# Side-chain changes in a minibinder against a MarR family regulator

The starting design was a 90-residue, three-helix minibinder, set against a MarR family transcriptional regulator from Weeksellaceae.

Target sequence: MKQHNINSGNCPLLNAMSALGNKWKPIIILVINTRTLRFGQIATRIHVISRKVLTDQLRELEEKGLILREEFKELPPRVEYSLTEKGLALLPILHMLEDWEKQYEIKKVLSEDESLSL

Starting binder: SEEELEELMELFRKAIAKSLKELEEQIIALSKKLKRLKEEGAPEEEIERTARRLGDFKRAFKFISSITEEEIRNFNKMVEKAEEAAASGN

Modelled complex:
């Protein structure tokens, strides 16, 4: 992590976090992890996400080079999603954010919503 | 404070170790799969896909291992330069 003025937008960390955009992109990356999943498998694991939102998020993640979309010639056709090298490299940052939250405040919520653990 | 920064760095190191362990597990699994596919004479496309995925995991592993070490080194150098400049009035 290089030392930059955080407010200037020249901070590499801030730029990386801005590229993730919203709550859905980090969640999708963590759900895929080291796996290879189809659209329905991702949607089922994030049951609160609409199919339209998931479609849009996957497109944006592919455009940013964070996921790989592969289509296979089969009957019916199979489409699979996995993390790229760049996407895999983000996993430690996302795990750190999870651990940070657990360490300080996450216990207040755990008794009511264990389904949030992925 | 210095304690909060050190705690954050430790969380980052733990997250790095966790990710490297997960990647290593997949590298081992994909290496075994690739060896099996070659021995079975599987379709070339499947062998190439598996080799590409193995490569992706290996490069991510190398990247995560390398960046952490290099970033710490560069950060320390930048702090040392900033401290020297502040002391000299530059």
């Amino acid at each position: 992590m290089k030392q930059h003025n955080i407010n200037s937008g020249n901070c590499p960390l801030l730029n990386a976090m801005s590229a993730l955009g919203n709550k859905w992109k980090p969640i999708i990356i963590l759900v895929i992890n080291t796996r290879t999943l189809r659209f329905g498998q991702i949607a089922t694991r994030i049951h609160v996400i609409s199919r339209k939102v998931l479609t849009d998020q996957l497109r944006e993640l592919e455009e940013k080079g964070l996921i790989l979309r592969e289509e296979f010639k089969e009957l019916p056709p199979r489409v699979e999603y996995s993390l790229t090298e760049k996407g895999l490299a983000l996993l430690p940052i996302l795990h750190m954010l999870e651990d940070w939250e657990k360490q300080y405040e996450i216990k207040k919520v755990l008794s009511e919503d264990e389904s949030l653990s992925l | 404070s210095e304690e909060e920064l050190e705690e954050l760095m430790e969380l980052f190191r733990k997250a790095i170790a966790k990710s490297l362990k997960e990647l290593e597990e997949q590298i081992i699994a994909l290496s075994k799969k690739l060896k099996r596919l070659k021995e079975e004479g599987a379709p070339e496309e499947e062998i190439e896909r598996t080799a590409r995925r193995l490569g992706d995991f290996k490069r991510a592993f190398k990247f995560i291992s390398s960046i952490t070490e290099e970033e710490i080194r560069n950060f320390n150098k930048m702090v040392e330069k900033a401290e020297e400049a502040a002391a000299s009035g530059n």

All structures and binding outcomes described here were computed rather than measured.

Binder helix 1 lay along a largely helical target surface, with L11 against target W100 and Q103, and F12, A15 and S19 covering the patch formed by target P92, H95 and M96. From helix 2, binder F57, A60, F63 and I64 gathered around target L88, A89 and P92, while binder R49, R53 and R59 reached target F72, L83 and E85, respectively.

## L23→I

Against the starting design, L23→I was predicted to give a better binder. Both side chains rested on target L88 from helix 1, so the contacts did not explain the gain. This mutant became the current lead.

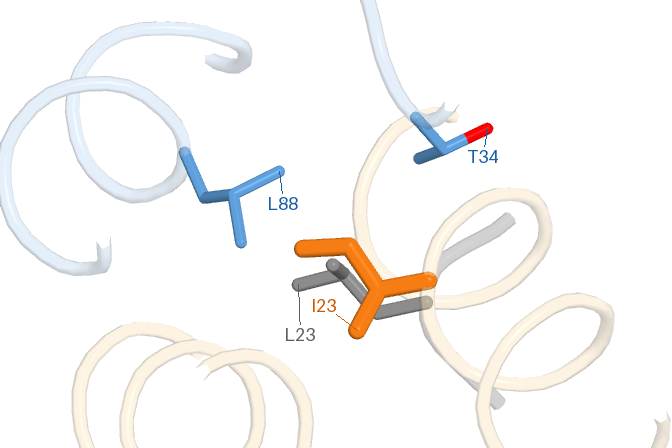
L23→I beside target T34 and L88, with the old side chain gray, the new one orange and target residues blue. Only one of the repeated predictions is pictured each time, with dashes for its possible hydrogen bonds; some don't hold up in repeat predictions, and the text doesn't count them.

## V79→Y

When V79→Y was introduced, the modelled complex was about as tight as before. The helix 3 valine had no steady partner. The larger tyrosine reached target L13, but binder I23 lost touch with target L88, perhaps cancelling any benefit. Valine stayed.

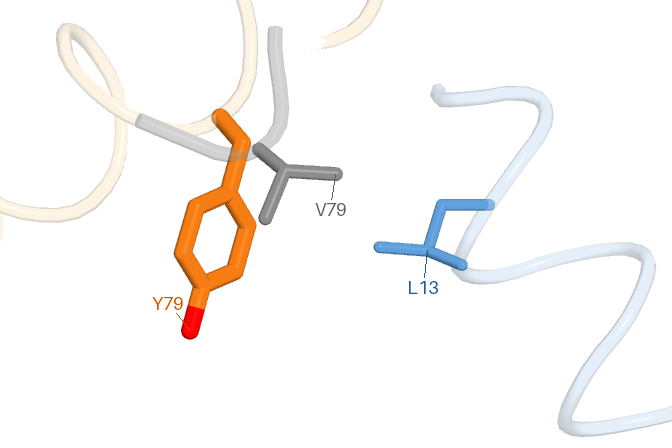
V79→Y near target L13.

## E83→A

The prediction for E83→A was that binding went up. Neither residue made a lasting target contact from helix 3, although binder E22 gained a hydrogen bond to target N33. The benefit may have been indirect, since alanine favors helices and removes a charge. The change was carried forward.

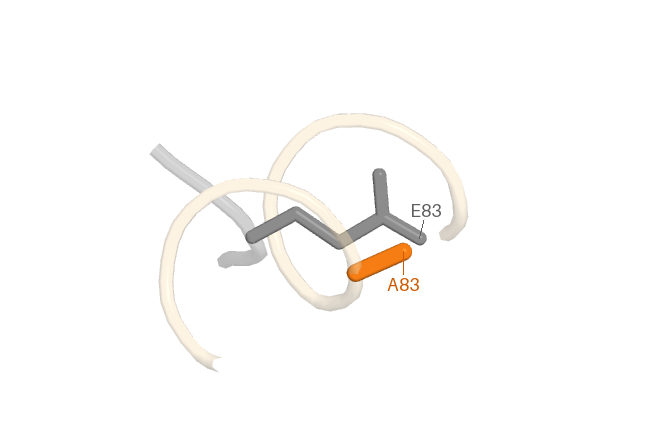
E83→A, with the old binder laid onto the new pose and no target residue close enough to draw.

## M78→A

M78→A amounted to a predicted setback. The helix 3 methionine had only grazed target G9, and alanine had no stable contact. Binder R49 also lost a salt bridge to target E80, suggesting that the effect spread beyond the shortened side chain. Methionine was kept.

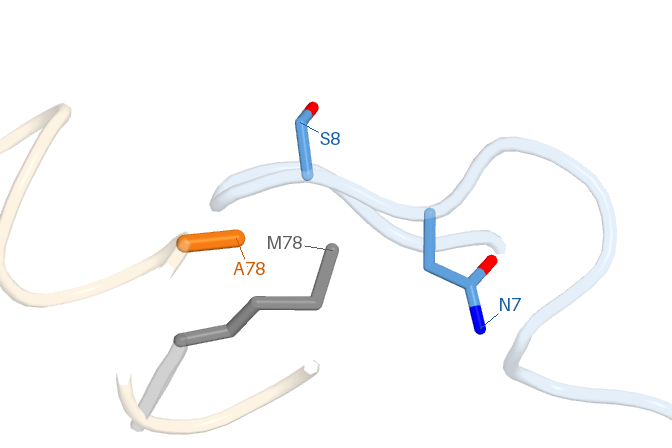
M78→A near target N7 and S8, with the old binder laid onto the new pose.

## Q26→T

In the Q26→T mutant, the binder's computed hold was essentially unchanged. Glutamine on helix 1 had leaned against target T34, and threonine hydrogen-bonded to it instead, apparently an even trade. The current lead stood.

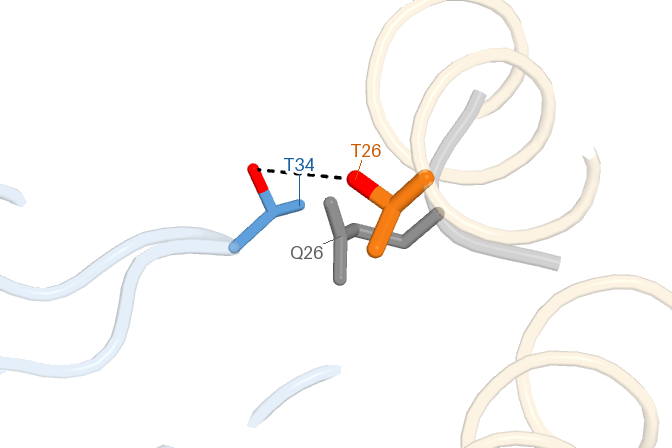
Q26→T beside target T34.

## A85→E

Predicted binding after A85→E remained comparable. Neither residue at this helix 3 position engaged the target, so the new charge presumably had little to act on. The change was set aside.

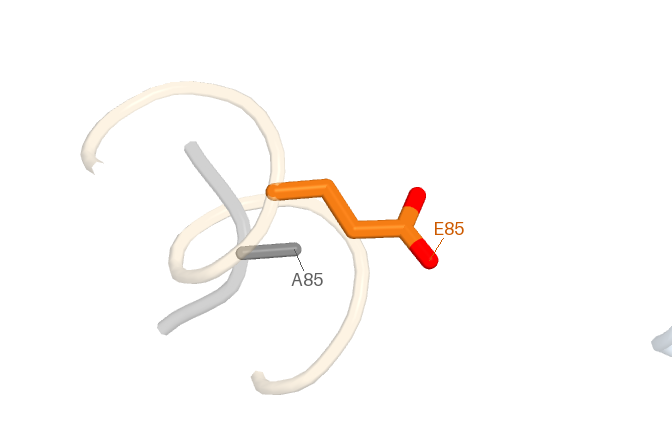
Binder A85→E, with no target residue near enough to show.

## E22→V

Against the current lead, E22→V was predicted to make a poorer binder. The helix 1 glutamate had hydrogen-bonded to target N33 and H95. Valine, whose side chain cannot form such bonds, touched target T34 instead, and binder I23 slipped off target L88. The new packing seemed a poor substitute, and glutamate stayed.

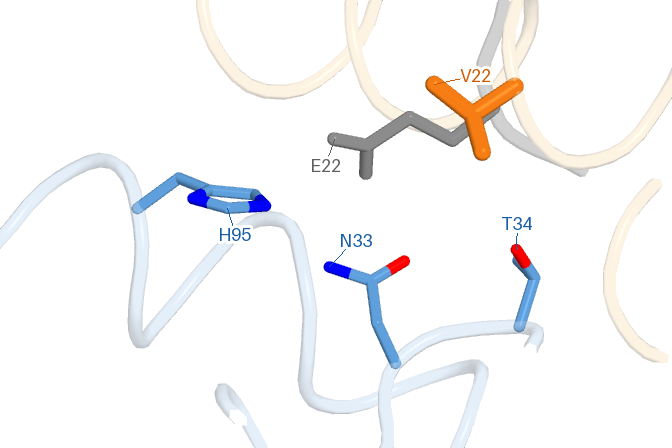
E22→V among target N33, T34 and H95.

## S19→T

With S19→T, the modelled complex became tighter. Serine on helix 1 had touched target P92, and threonine, with its extra methyl group, also reached target L91. Binder F12 picked up target I93, and binder V79 met target W100. This broader packing probably outweighed the loss of binder E22's bond to target H95 and binder I23's contact with target L88. The mutant became the current lead.

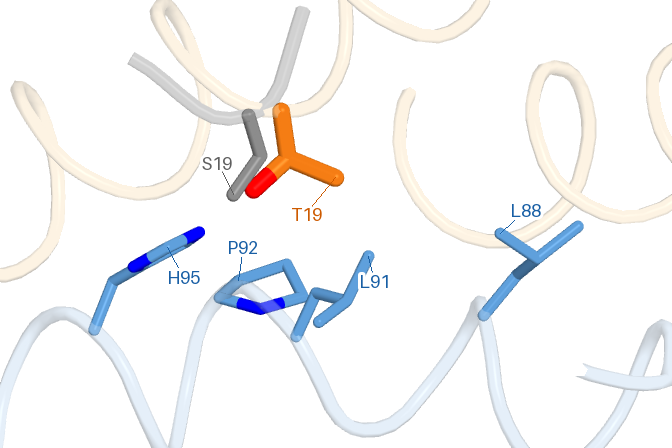
S19→T with target L88, L91, P92 and H95.

## D56→R

For D56→R, predicted binding was flat. Aspartate on helix 2 had sat near the like charge of target E85, whereas arginine hydrogen-bonded to target S82 and lay against T84. However, binder R53 lost its bond to the target L83 backbone, which may have offset these gains. The change was not kept.

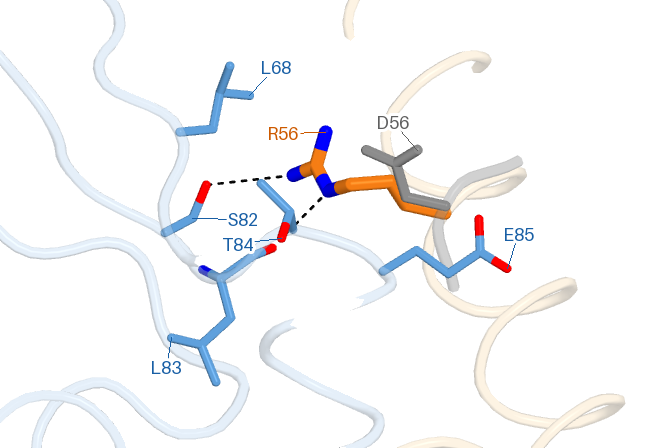
D56→R near target S82, L83, T84 and E85.

## R49→M

R49→M was a large predicted setback. The helix 2 arginine had lain across target E70 and F72, forming a salt bridge with E70. Methionine kept only the F72 contact, suggesting that a long side chain was not enough without the positive charge. Arginine remained.

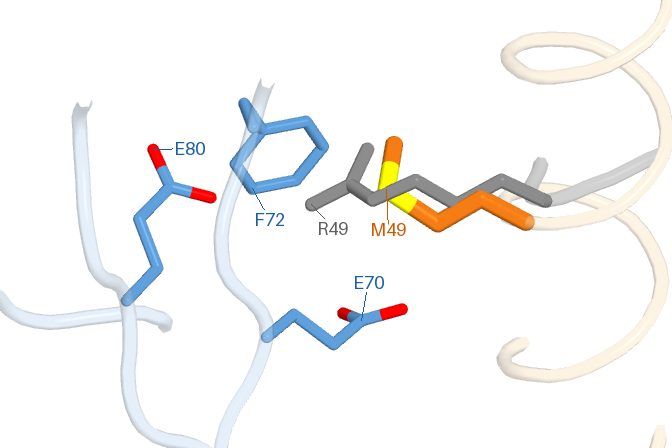
R49→M with target E70, F72 and E80.

## R53→Q

In the R53→Q mutant, the modelled hold on the target was weaker. This helix 2 position traded a hydrogen bond to the target L83 backbone for one to target T36. Binder D56 settled against the similarly charged target E85, and binder V79 left target W100. Any of these shifts could have contributed, and the change was dropped.

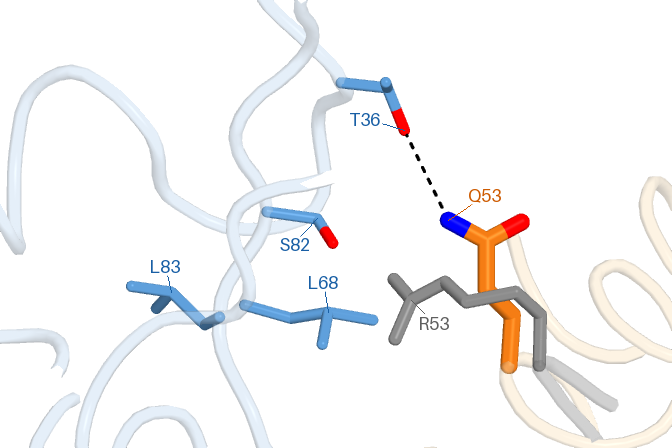
R53→Q among target T36, L68, S82 and L83.

## F12→V

Computed binding after F12→V deteriorated sharply. From helix 1, the phenylalanine ring had spanned target P92, I93 and M96. Valine reached only M96, probably leaving this hydrophobic patch poorly covered. Phenylalanine was retained.

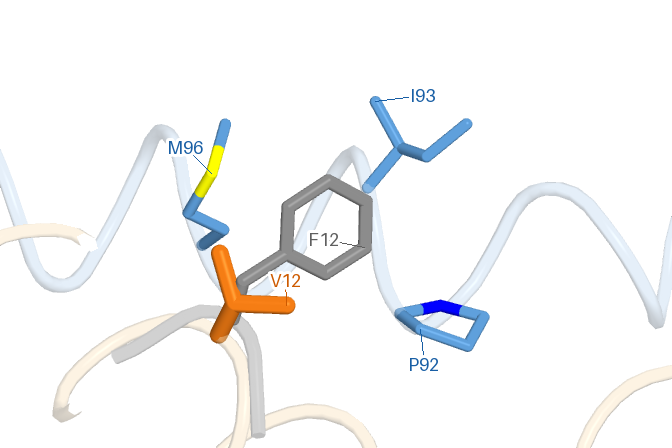
F12→V facing target P92, I93 and M96.

## M78→E

Relative to the current lead, M78→E was predicted to leave a far poorer binder. Methionine had by now been resting on target C11. Glutamate found no steady partner, and binder V79 lost target W100. Together with the alanine mutant, this suggested that the position needed nonpolar bulk, and methionine again stayed.

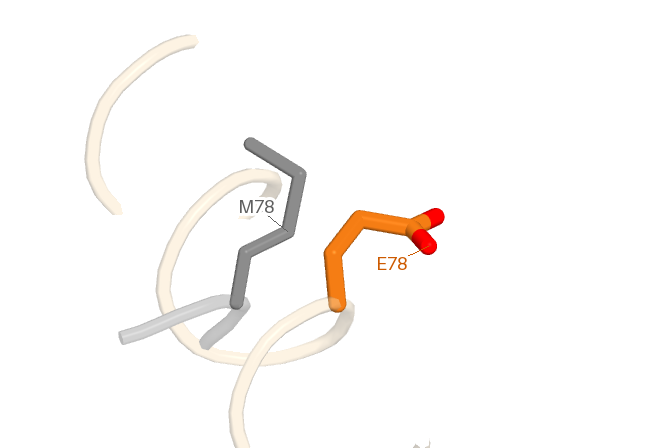
M78→E, with the old binder laid onto the new pose and no target residue within drawing range.

## L11→P

When L11→P was introduced, the predicted complex was much weaker. Leucine had fitted against target D99, W100 and Q103, while proline merely brushed D99. Binder F12 also lost target P92, and binder F75 lost target I93. Proline lacks a backbone amide hydrogen, so it may have distorted helix 1 as well. The change was discarded.

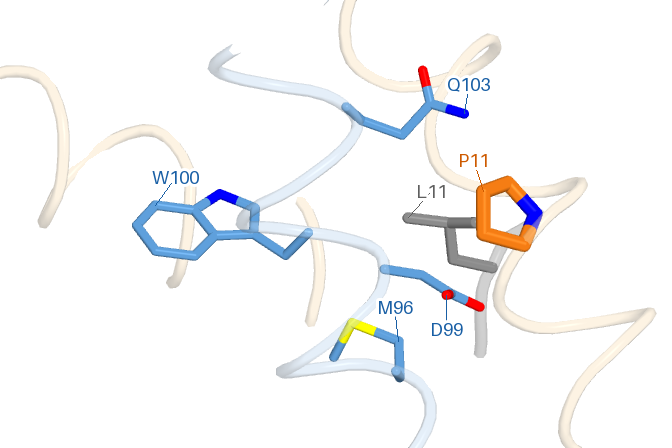
L11→P beside target M96, D99, W100 and Q103.

## E7→S

The computed call for E7→S was that binding stayed level. Serine gave up the helix 1 glutamate's salt bridge with target K107 without replacing it, and binder V79 lost target W100. Neither contact therefore appeared essential. The current lead was unchanged.

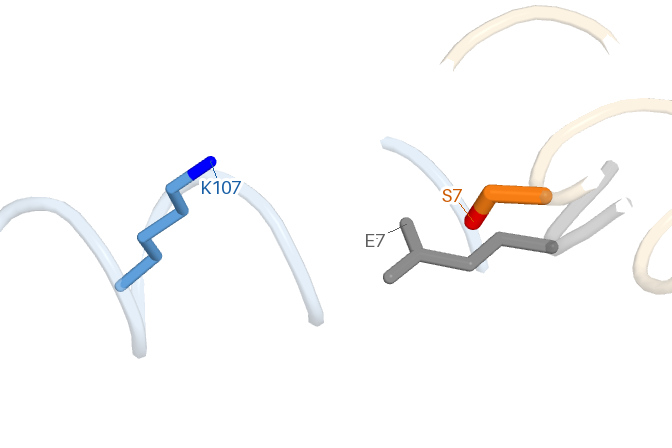
E7→S near target K107.

## F63→M

F63→M came out as a neutral change in the predictions. Methionine preserved this helix 2 position's contact with target A89 and added target P12, while binder D56 no longer sat close to target E85. These shifts brought no clear gain, so either hydrophobic residue seemed adequate. Phenylalanine stayed.

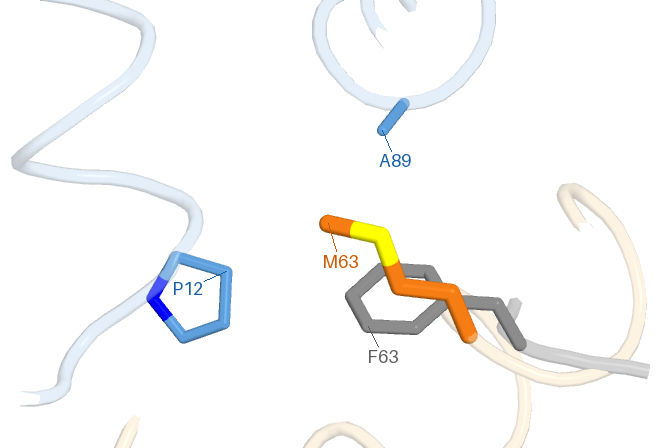
F63→M with target P12 and A89.

## E80→L

In the E80→L mutant, the binder's predicted hold was stronger. Glutamate on helix 3 had made no persistent contact, whereas leucine settled against target W100. A nonpolar side chain plausibly suited that broad aromatic ring better than a charged one. The change was kept.

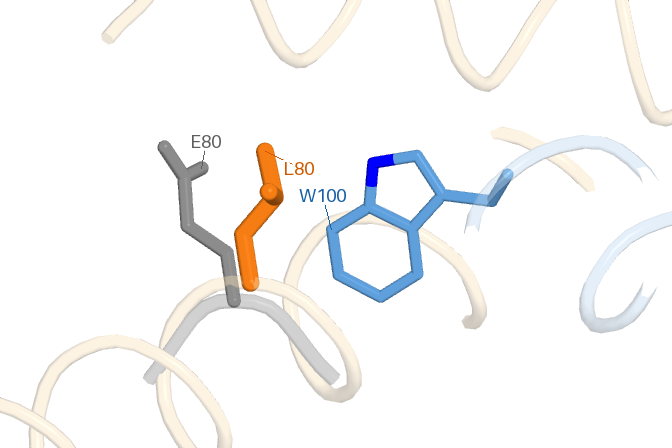
Binder E80→L beside target W100.

## The best design and what the target wants

The best design combined L23→I, E83→A, S19→T and E80→L. It was predicted to bind far better than the start, with a confidently modelled interface.

Final binder: SEEELEELMELFRKAIAKTLKEIEEQIIALSKKLKRLKEEGAPEEEIERTARRLGDFKRAFKFISSITEEEIRNFNKMVLKAAEAAASGN

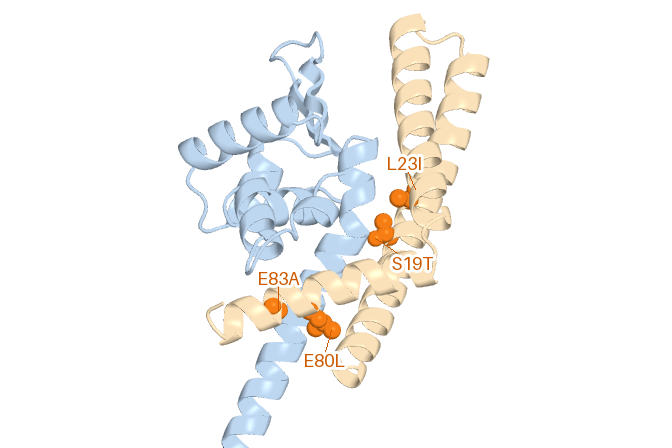
The whole final complex, with the target pale blue, the binder pale orange and side chains that differ from the start as orange spheres.

The predictions favored broad nonpolar coverage of the target helix from L88 to W100. On binder helix 1, that meant leucine at 11 and a large aromatic at 12, supported by threonine at 19 and, for less clear reasons, isoleucine at 23. On binder helix 3, they favored methionine at 78, leucine at 80 against target W100, and alanine at the noncontacting position 83.

Around this core, the models preferred specific polar binder residues: glutamate at 22 near target N33, arginine at 49 for target E70, and arginine over glutamine at 53, although its backbone bond was absent from the final model. Binder positions 7, 26, 56, 63, 79 and 85 each tolerated the one alternative tried. The predictions argued most strongly against putting proline at binder position 11, shrinking the side chain at 12, removing the positive charge at 49 or placing a negative one at 78.